Target: Outer membrane protein beta-barrel domain-containing protein, from candidate division WOR-3 bacterium.

Target sequence: MKRLLLFTILPVLFVSPQTFVNPYFGFQTGLNYSIFDPKDEAGNLTGLGFQFGLGMGIEFLNTFDLEIAPSFRTTSFERTVLNIETGADFKNFYIPFIFKLRAGTLPVVNPYLGLGIAGNFQIDGTAYVGSFKSSIDDLENDLLFLVSVGTDIKLAKIKLTPDFKFNYNLTADDPDTEDRSEENYDFHFSFGISYAP

Starting binder: EKISEEERKRILRELKKRIEELEKEVSGPRGSGYRRAMLRILLQIYDNYENNDNLDEDDREVAQAFYKGDKIVFFPRARQ

The predicted pose of the binder on its target:
């Protein structure tokens, strides 16, 4: 009989089944500060944008969390050259996938650290030089690496989540064109409200 | 106030040089939606400057920025 081998490799878990999986769903809104560094003499292009989206996920063992947060967000990249504003504005779908580690020890405030990836899919773009504008055709999709820090503030079945993300664009550079490595990254502050039964 | 004909010709020369550089980039492997949009903007500025003696202040400032800032690169890169 092979019953002994099966039992020796099957560890006994002490975790309560009813707290094993805790889903949540909500909304989030935020601001981002985006940077594009073309590695040239004229400096970085920067700008502010906003985000509005969903936030949904699953907590495991009150410690681990997997989240997806499909969002609409704007990004803006501008610099001033000889008193002329030059840059581009984008509208994007921003879809982060985040693995979070929660402290899990506080009754109301539950801080976390997160790592993840995001897709950023441009859906509209406008280039400009001063008052002259033109739409950008051939929009880009990018893969971002992200780090997240934040906390949950739980009030009954409502969860409030202030969050900070740093997004780094992994696909901004093309090593085939020049010796310079262009960089794109953003700082993203958000505030979420979730139902967490 | 109007610019001198000599200054206007200098500005048109620099704009044409910049347009030709960008046309090469757009048709090559460095082509991007952004560079195509910038090319359309430069062609519009050139046409306004060539065909309109009564340029508004924004048109003049943009053309003079390109003339004076030959090392200043508008959003230079998309991918490839």
């Amino acid at each position: 009989m092979k019953r002994l081998l099966l039992f020796t490799i099957l560890p006994v878990l002490f975790v309560s089944p009813q707290t094993f999986v805790n889903p949540y769903f909500g909304f989030q809104t935020g601001l981002n500060y985006s940077i594009f560094d073309p590695k040239d003499e004229a400096g970085n292009l920067t700008g502010l944008g906003f985000q509005f989206g969903l936030g949904m996920g699953i907590e495991f063992l009150n410690t681990f969390d997997l989240e997806i947060a499909p969002s609409f967000r704007t990004t803006s990249f501008e610099r001033t050259v000889l008193n002329i504003e030059t840059g581009a504005d984008f509208k994007n779908f921003y879809i982060p996938f985040i693995f979070k580690l929660r402290a899990g020890t506080l009754p109301v405030v539950n801080p976390y650290l997160g790592l993840g990836i995001a897709g950023n899919f441009q859906i509209d773009g406008t280039a400009y030089v001063g008052s002259f504008k033109s739409s950008i055709d051939d929009l880009e999709n990018d893969l971002l690496f992200l780090v997240s820090v934040g906390t949950d503030i739980k009030l009954a079945k409502i969860k409030l989540t202030p969050d900070f993300k740093f997004n780094y664009n992994l696909t901004a550079d093309d090593p085939d064109t020049e010796d310079r490595s262009e960089e794109n990254y953003d700082f993203h502050f958000s505030f979420g409200i979730s139902y967490a039964p | 106030e109007k610019i001198s004909e000599e200054e206007r010709k200098r500005i048109l020369r620099e704009l044409k040089k910049r347009i030709e550089e960008l046309e090469k980039e757009v048709s090559g492997p460095r082509g991007s939606g952004y560079r195509r949009a910038m090319l359309r903007i430069l062609l519009q500025i050139y046409d306004n400057y060539e065909n309109n003696d009564n340029l508004d202040e924004d048109d003049r400032e943009v053309a003079q920025a390109f003339y004076k800032g030959d090392k200043i690169v508008f959003f230079p890169r998309a991918r490839q």

All structures and binding outcomes here are computed, not measured.

## Step 1

With A37L+F66L+F74Y, predicted association is strongly disfavored relative to the baseline, here the starting binder. Binder Ala37 (helix 2) originally packs against target Ile136, Phe66 (helix 3) grazes target Val129, and loop residue Phe74 has no stable partner. The variant cannot be placed reliably, so crowding by Leu37 is only a guess.

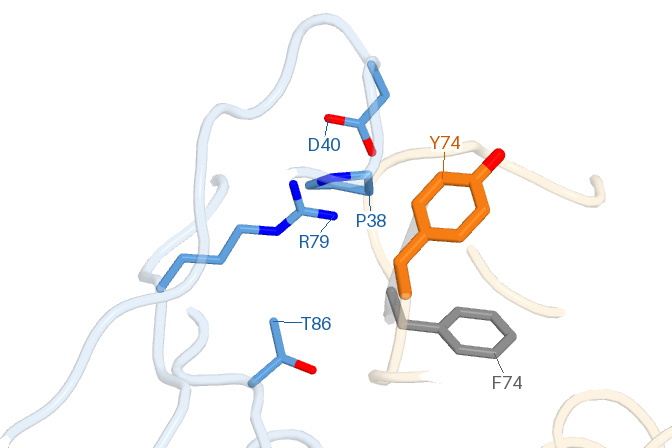
F74Y near target Pro38, Asp40, Arg79 and Thr86, with the old side chain gray, the new one orange and target residues blue. These views use one predicted model apiece and draw its polar contacts as dashes; only those that persist from model to model count as bonds in the text.

## Step 2

The E61Y+I72T+R77K+A78L variant is predicted to bind about as well as the baseline. On binder helix 3, Tyr61 firms up a faint contact with target Ile84, while Thr72 loses marginal ones. In the loop, Lys77 gains a salt bridge to target Asp174 and Leu78 reaches target Phe36. The pose shifts without net benefit, and the baseline stays.

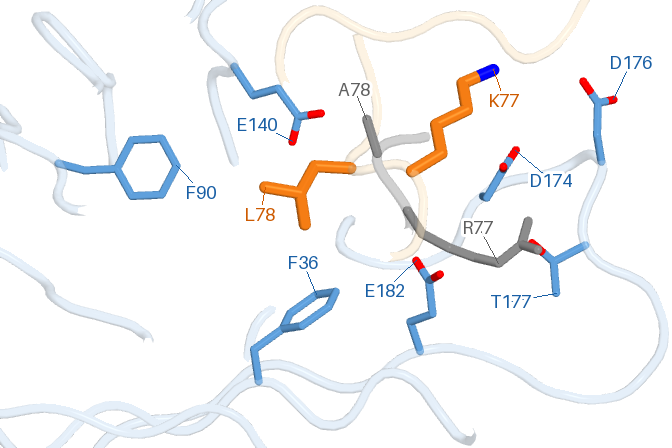
R77K+A78L with target Phe36, Asp174 and Glu182.

## Step 3

I41E+V62Y+I72V+R79L appears highly unfavorable to predicted binding, and no trustworthy pose emerges. In the baseline, binder Ile41 (helix 2) lies across target Ala127 to Val129 and Phe132 to Ser134, and Val62 meets target Ile84. Burying a charge at 41 is a plausible cause, though untested alone.

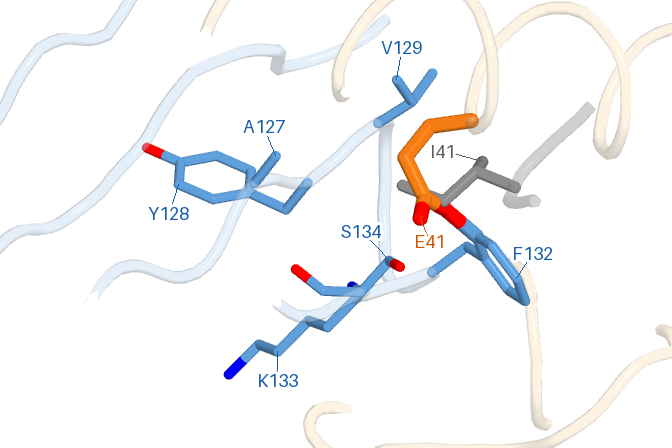
I41E with target Ala127, Val129 and Phe132.

## Step 4

G33S+K71E+V73A moves predicted binding downward. Binder Ser33 (helix 2) turns a passing contact into a hydrogen bond to the target Asp138 backbone, Ala73 meets target Val81, and position 71 remains unengaged. However, the pose shifts and binder Tyr34 leaves target Ala127, which may offset these gains.

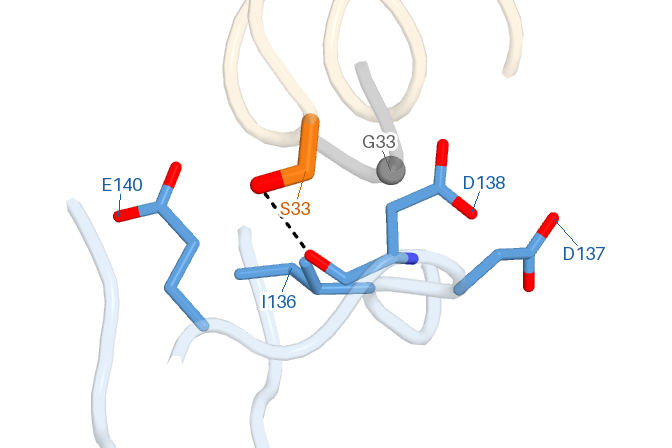
G33S with target Ile136, Asp137 and Asp138.

## Step 5

For the binder carrying E61N+V62T+R77Y, predicted association is favored, and this becomes the baseline. On helix 3, Asn61 packs against target Leu82 and Ile84, which glutamate scarcely reached, and Thr62 trades target Ile84 for Phe132. Tyr77 has no stable partner yet, but the shifted pose brings binder Pro76 onto target Phe36 and Glu182. Removing a charge beside hydrophobic residues may help.

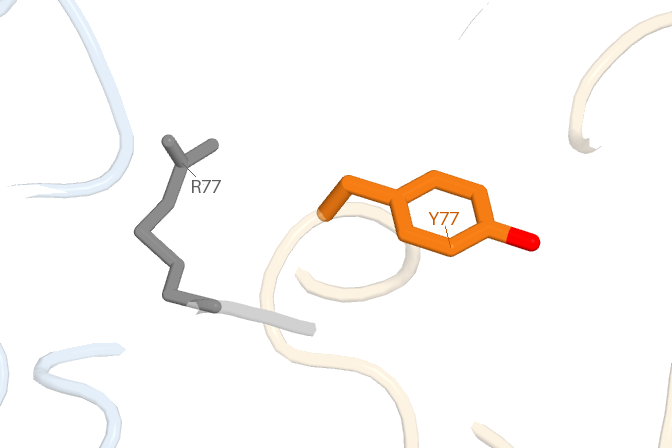
R77Y, with the old binder laid onto the new pose.

## Step 6

The N48Y+D58H+V73Y variant is predicted to bind better and is carried forward. Binder Tyr48 (helix 2) keeps asparagine's contact with target Phe132, now offering an aromatic ring. His58 (helix 3) packs against target Ile84, which aspartate only brushed. Loop residue Tyr73 merely swaps faint contacts, so a better match to those hydrophobic residues is the likelier explanation.

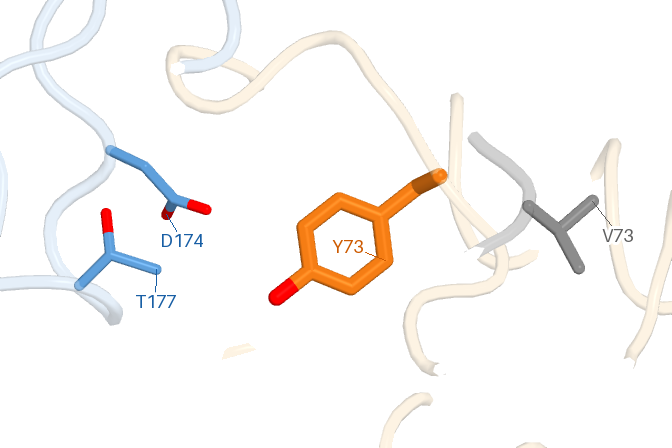
V73Y with target Asp174 and Thr177, the old binder laid onto the new pose.

## Step 7

A37S+I41M+P76L looks very unfavorable to predicted binding. Binder Ser37 exchanges packing on target Ile136 for hydrogen bonds with Ser134 and Ser135. Met41 keeps isoleucine's partners, but Leu76 loosens the loop's hold on target Phe36. The pose shifts and binder Tyr34 loses target Ala127, suggesting that the polar gains cannot replace close packing.

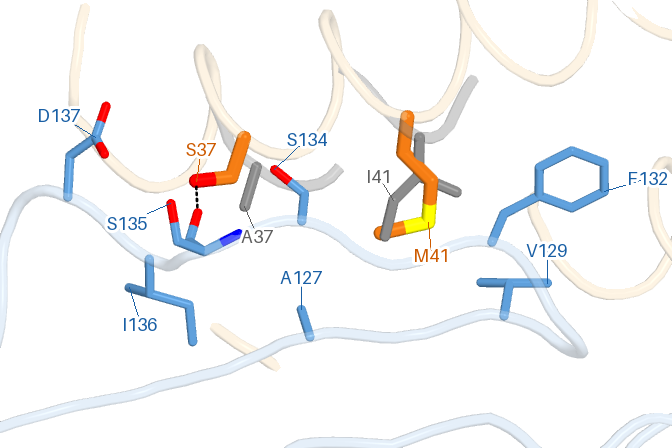
I41M+A37S with target Val129, Phe132, Ser134, Ser135 and Ile136.

## Step 8

A37G+Q44H+A65G sends predicted binding sharply downward, leaving no credible pose. In the baseline, binder Ala37 contacts target Ile136, Ala65 contacts target Val81 and Ile84, and Gln44 hydrogen-bonds to the target Lys133 backbone. Glycines remove the packing methyl groups and may also weaken both helices.

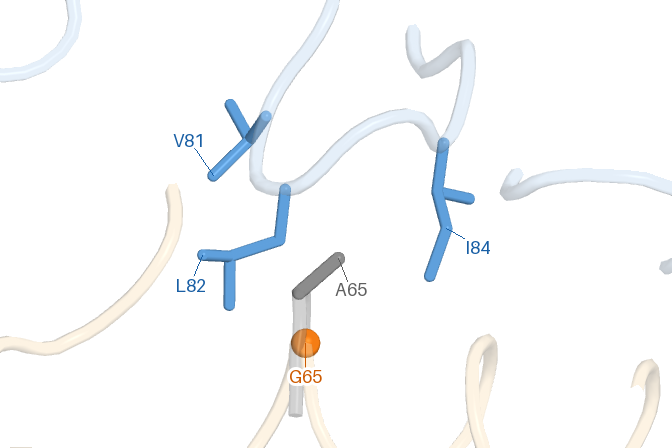
A65G with target Val81, Leu82 and Ile84.

## Step 9

With G31E+Y34M+G69V+I72E, association is predicted to be favored, giving a new baseline. Binder Val69 (helix 3) reaches target Thr86, where glycine offered nothing. Binder Phe75 joins it there, and Lys68 gains target Leu82. This packing may outweigh the apparent costs: Met34 keeps target Ile136 but loses Ala127, and loop residue Glu31 sits near the like-charged target Asp138. Position 72 stays unengaged.

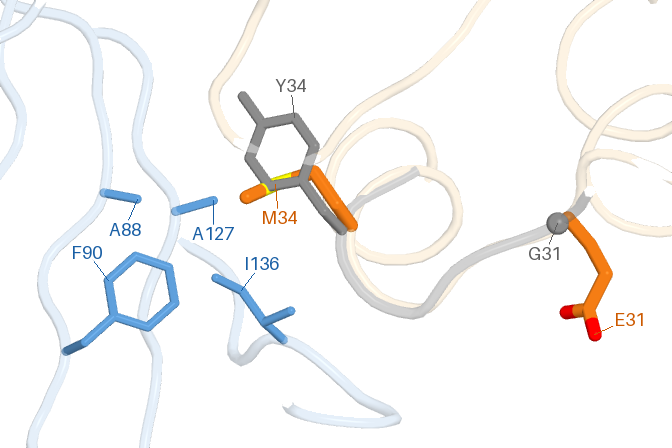
Y34M+G31E with target Ala88, Phe90, Ala127 and Ile136.

## Step 10

The H58L+Y73E+P76K variant is expected to bind worse. Binder Leu58 still meets target Ile84, but Glu73 gives up the packing that Tyr73 now makes on target Ala42 and Arg79. Lys76 trades proline's contacts with target Phe36 and Leu45 for a salt bridge to Glu182. Charges seem poor substitutes for these loop rings.

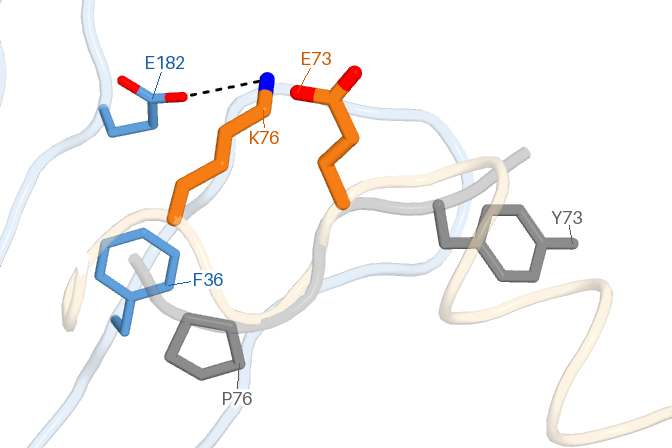
P76K+Y73E with target Phe36 and Glu182, the old binder laid onto the new pose.

## Step 11

N61W+T62Y+Y73L appears strongly detrimental to predicted binding. Binder Trp61 loses asparagine's packing and its hydrogen bond to the target Leu82 backbone, and Leu73 only skims target Arg79 and Thr86. Tyr62 adds target Ile84 and Val129, but the pose shifts and binder His58, Val69 and Phe75 lose contacts. The large rings may displace helix 3.

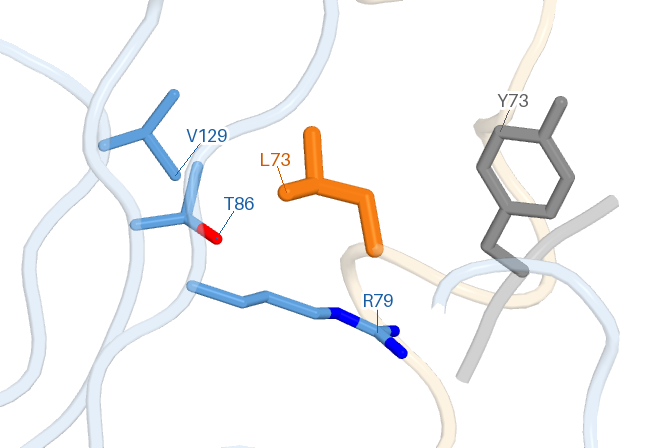
Y73L with target Arg79, Thr86 and Val129, the old binder laid onto the new pose.

## Step 12

M34Y+Q44K+Y48L+R79E moves predicted binding far downward. Binder Tyr34 swaps target Ile136 for Ala127, while Lys44 and Leu48 retain their predecessors' partners. Binder Arg79, in the loop, forms salt bridges with target Asp174 and Glu182 in the baseline, and Glu79 loses them as the pose shifts. Charge reversal at this acidic patch is the leading suspect.

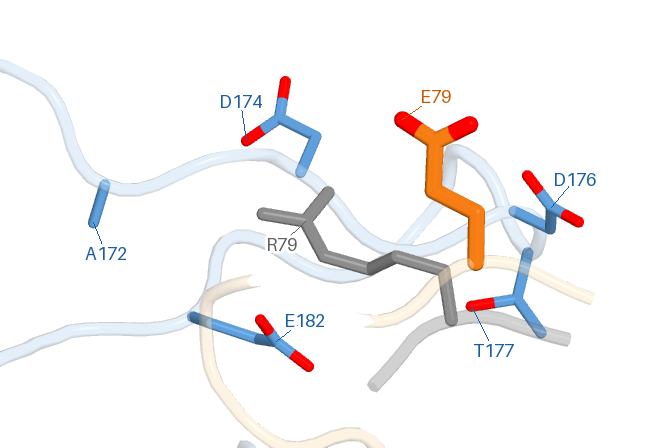
R79E with target Asp174, Asp176 and Glu182.

## Step 13

For R36E+A37S+Q64L+Y73R, predicted association is disfavored. Binder Glu36 (helix 2) replaces salt bridges to target Asp137 and Asp138 with likely repulsion. Ser37 again trades target Ile136 for a hydrogen bond, and Arg73 loses tyrosine's packing. Firmer contact between binder Leu64 and target Leu82 apparently cannot compensate.

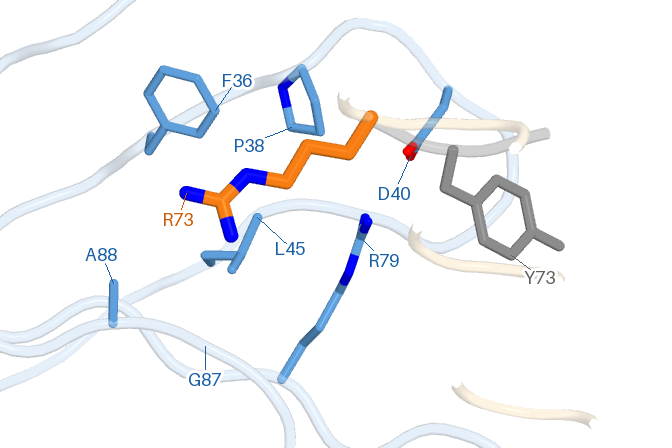
Y73R with target Pro38, Asp40 and Arg79, the old binder laid onto the new pose.

## Step 14

The G33H+N61W+T62F+F74Y variant is predicted to bind much worse. Binder His33 gains packing on target Asp138 and Glu140, and Phe62 adds target Ile84, but Trp61 again leaves target Leu82. Tyr74 loses phenylalanine's packing on target Pro38 and Arg180, along with its backbone hydrogen bonds. The pose shifts and helix 2 sheds contacts, perhaps from the added bulk.

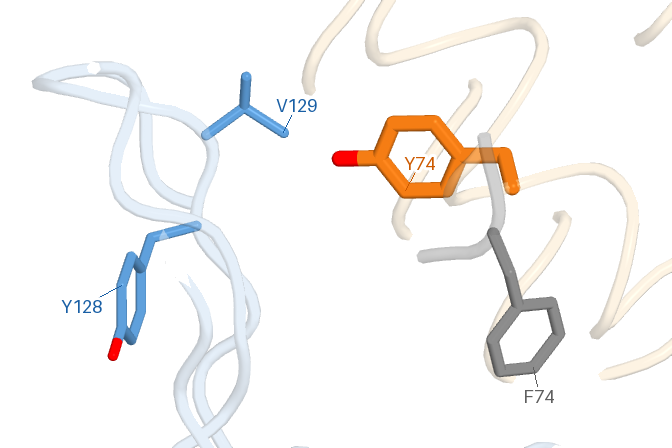
F74Y with target Tyr128 and Val129, the old binder laid onto the new pose.

## Step 15

I41T+I45R+N61Y seems highly unfavorable to predicted binding, with no dependable pose. Both binder isoleucines sit on helix 2 and pack against target Phe132 in the baseline, so polar replacements probably spoil that hydrophobic contact. Tyr61 also replaces the asparagine that holds target Leu82.

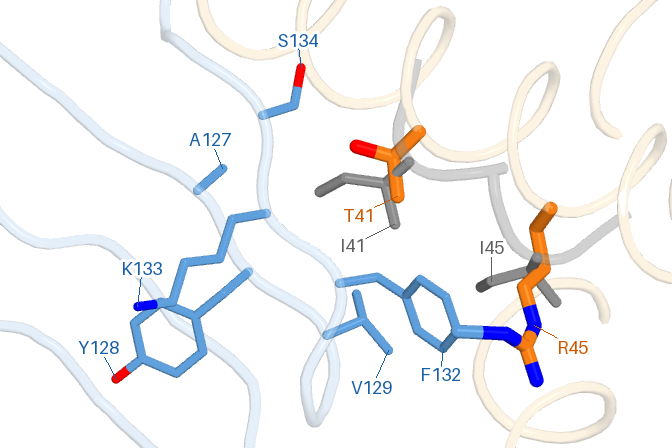
I41T+I45R with target Ala127, Val129 and Phe132.

## Step 16

Q44N+F66V+Y77E+R79G takes predicted binding steeply downward. Binder Val66 still meets target Val129, but the shorter Asn44 hardly reaches target Phe132 and Lys133. Glu77 loses Tyr77's packing on target Phe36, Phe90 and Glu140 and its hydrogen bond to Asn184. Gly79 forms no salt bridges. The pose shifts, plausibly because the loop has lost its anchors.

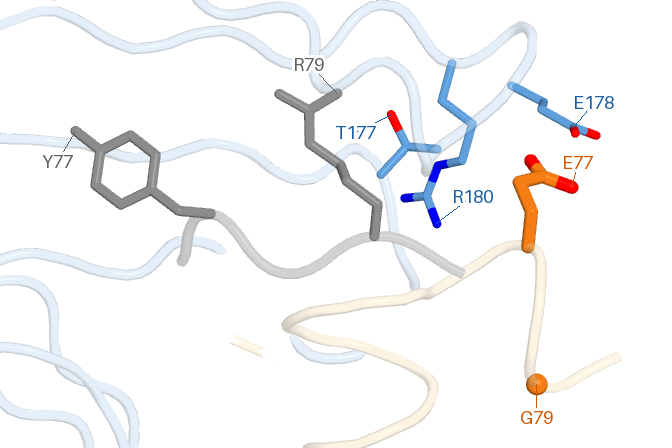
Y77E+R79G with target Thr177, Glu178 and Arg180, the old binder laid onto the new pose.

## Step 17

With V69A+F74L+A78Q, predicted association is on par with the baseline, which stays. Binder Ala69 loosens contact with target Thr86, and position 78 remains free. Leu74 gives up phenylalanine's contacts but finds target Ala42 and Leu45, so gains and losses may cancel.

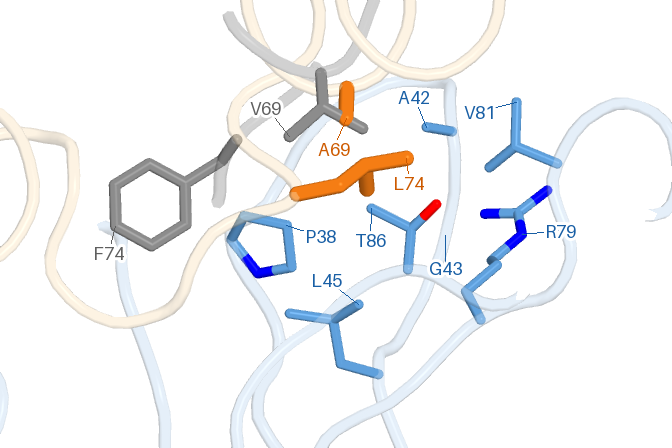
F74L+V69A with target Pro38, Ala42, Leu45 and Thr86.

## What the predictions favor

The best design combines steps 5, 6 and 9. It is predicted to bind far better than the start, with a confidently modelled interface.

Final binder: EKISEEERKRILRELKKRIEELEKEVSGPRESGMRRAMLRILLQIYDYYENNDNLDEHDRNTAQAFYKVDKEYFFPYARQ

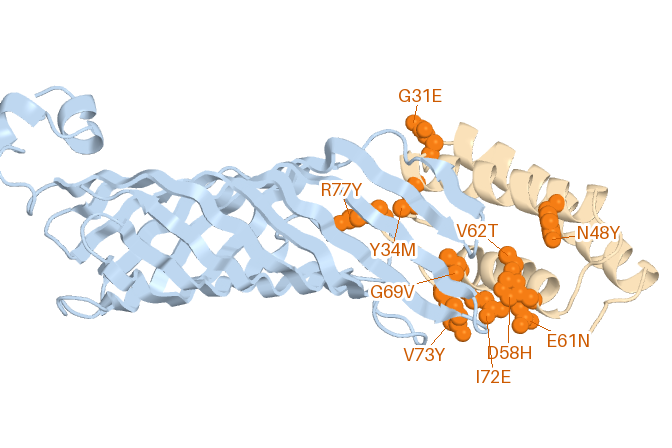
The final complex, with the target pale blue, the binder pale orange and side chains that differ from the start as orange spheres.

Because mutations come in groups, preferences at single positions are inferences. On binder helix 2, the predictions favor Ile41, Ile45 and Tyr48 around target Phe132, with Gln44 long enough to reach the target backbone. A small nonpolar Ala37 suits target Ile136, and Arg36 and Arg40 complement the acidic residues beside it.

On binder helix 3, His58, Asn61 and Ala65 cover target Val81, Leu82 and Ile84, while a compact Thr62 meets target Phe132. In the binder loop, the predictions favor rings at Tyr73, Pro76 and Tyr77, a hydrophobic residue at 74, and Arg79 facing target Asp174 and Glu182.

They disfavor acids at binder positions 36 and 79, polar residues at 41, large aromatics at 61 and 62 together, and trading close packing for an extra hydrogen bond or salt bridge.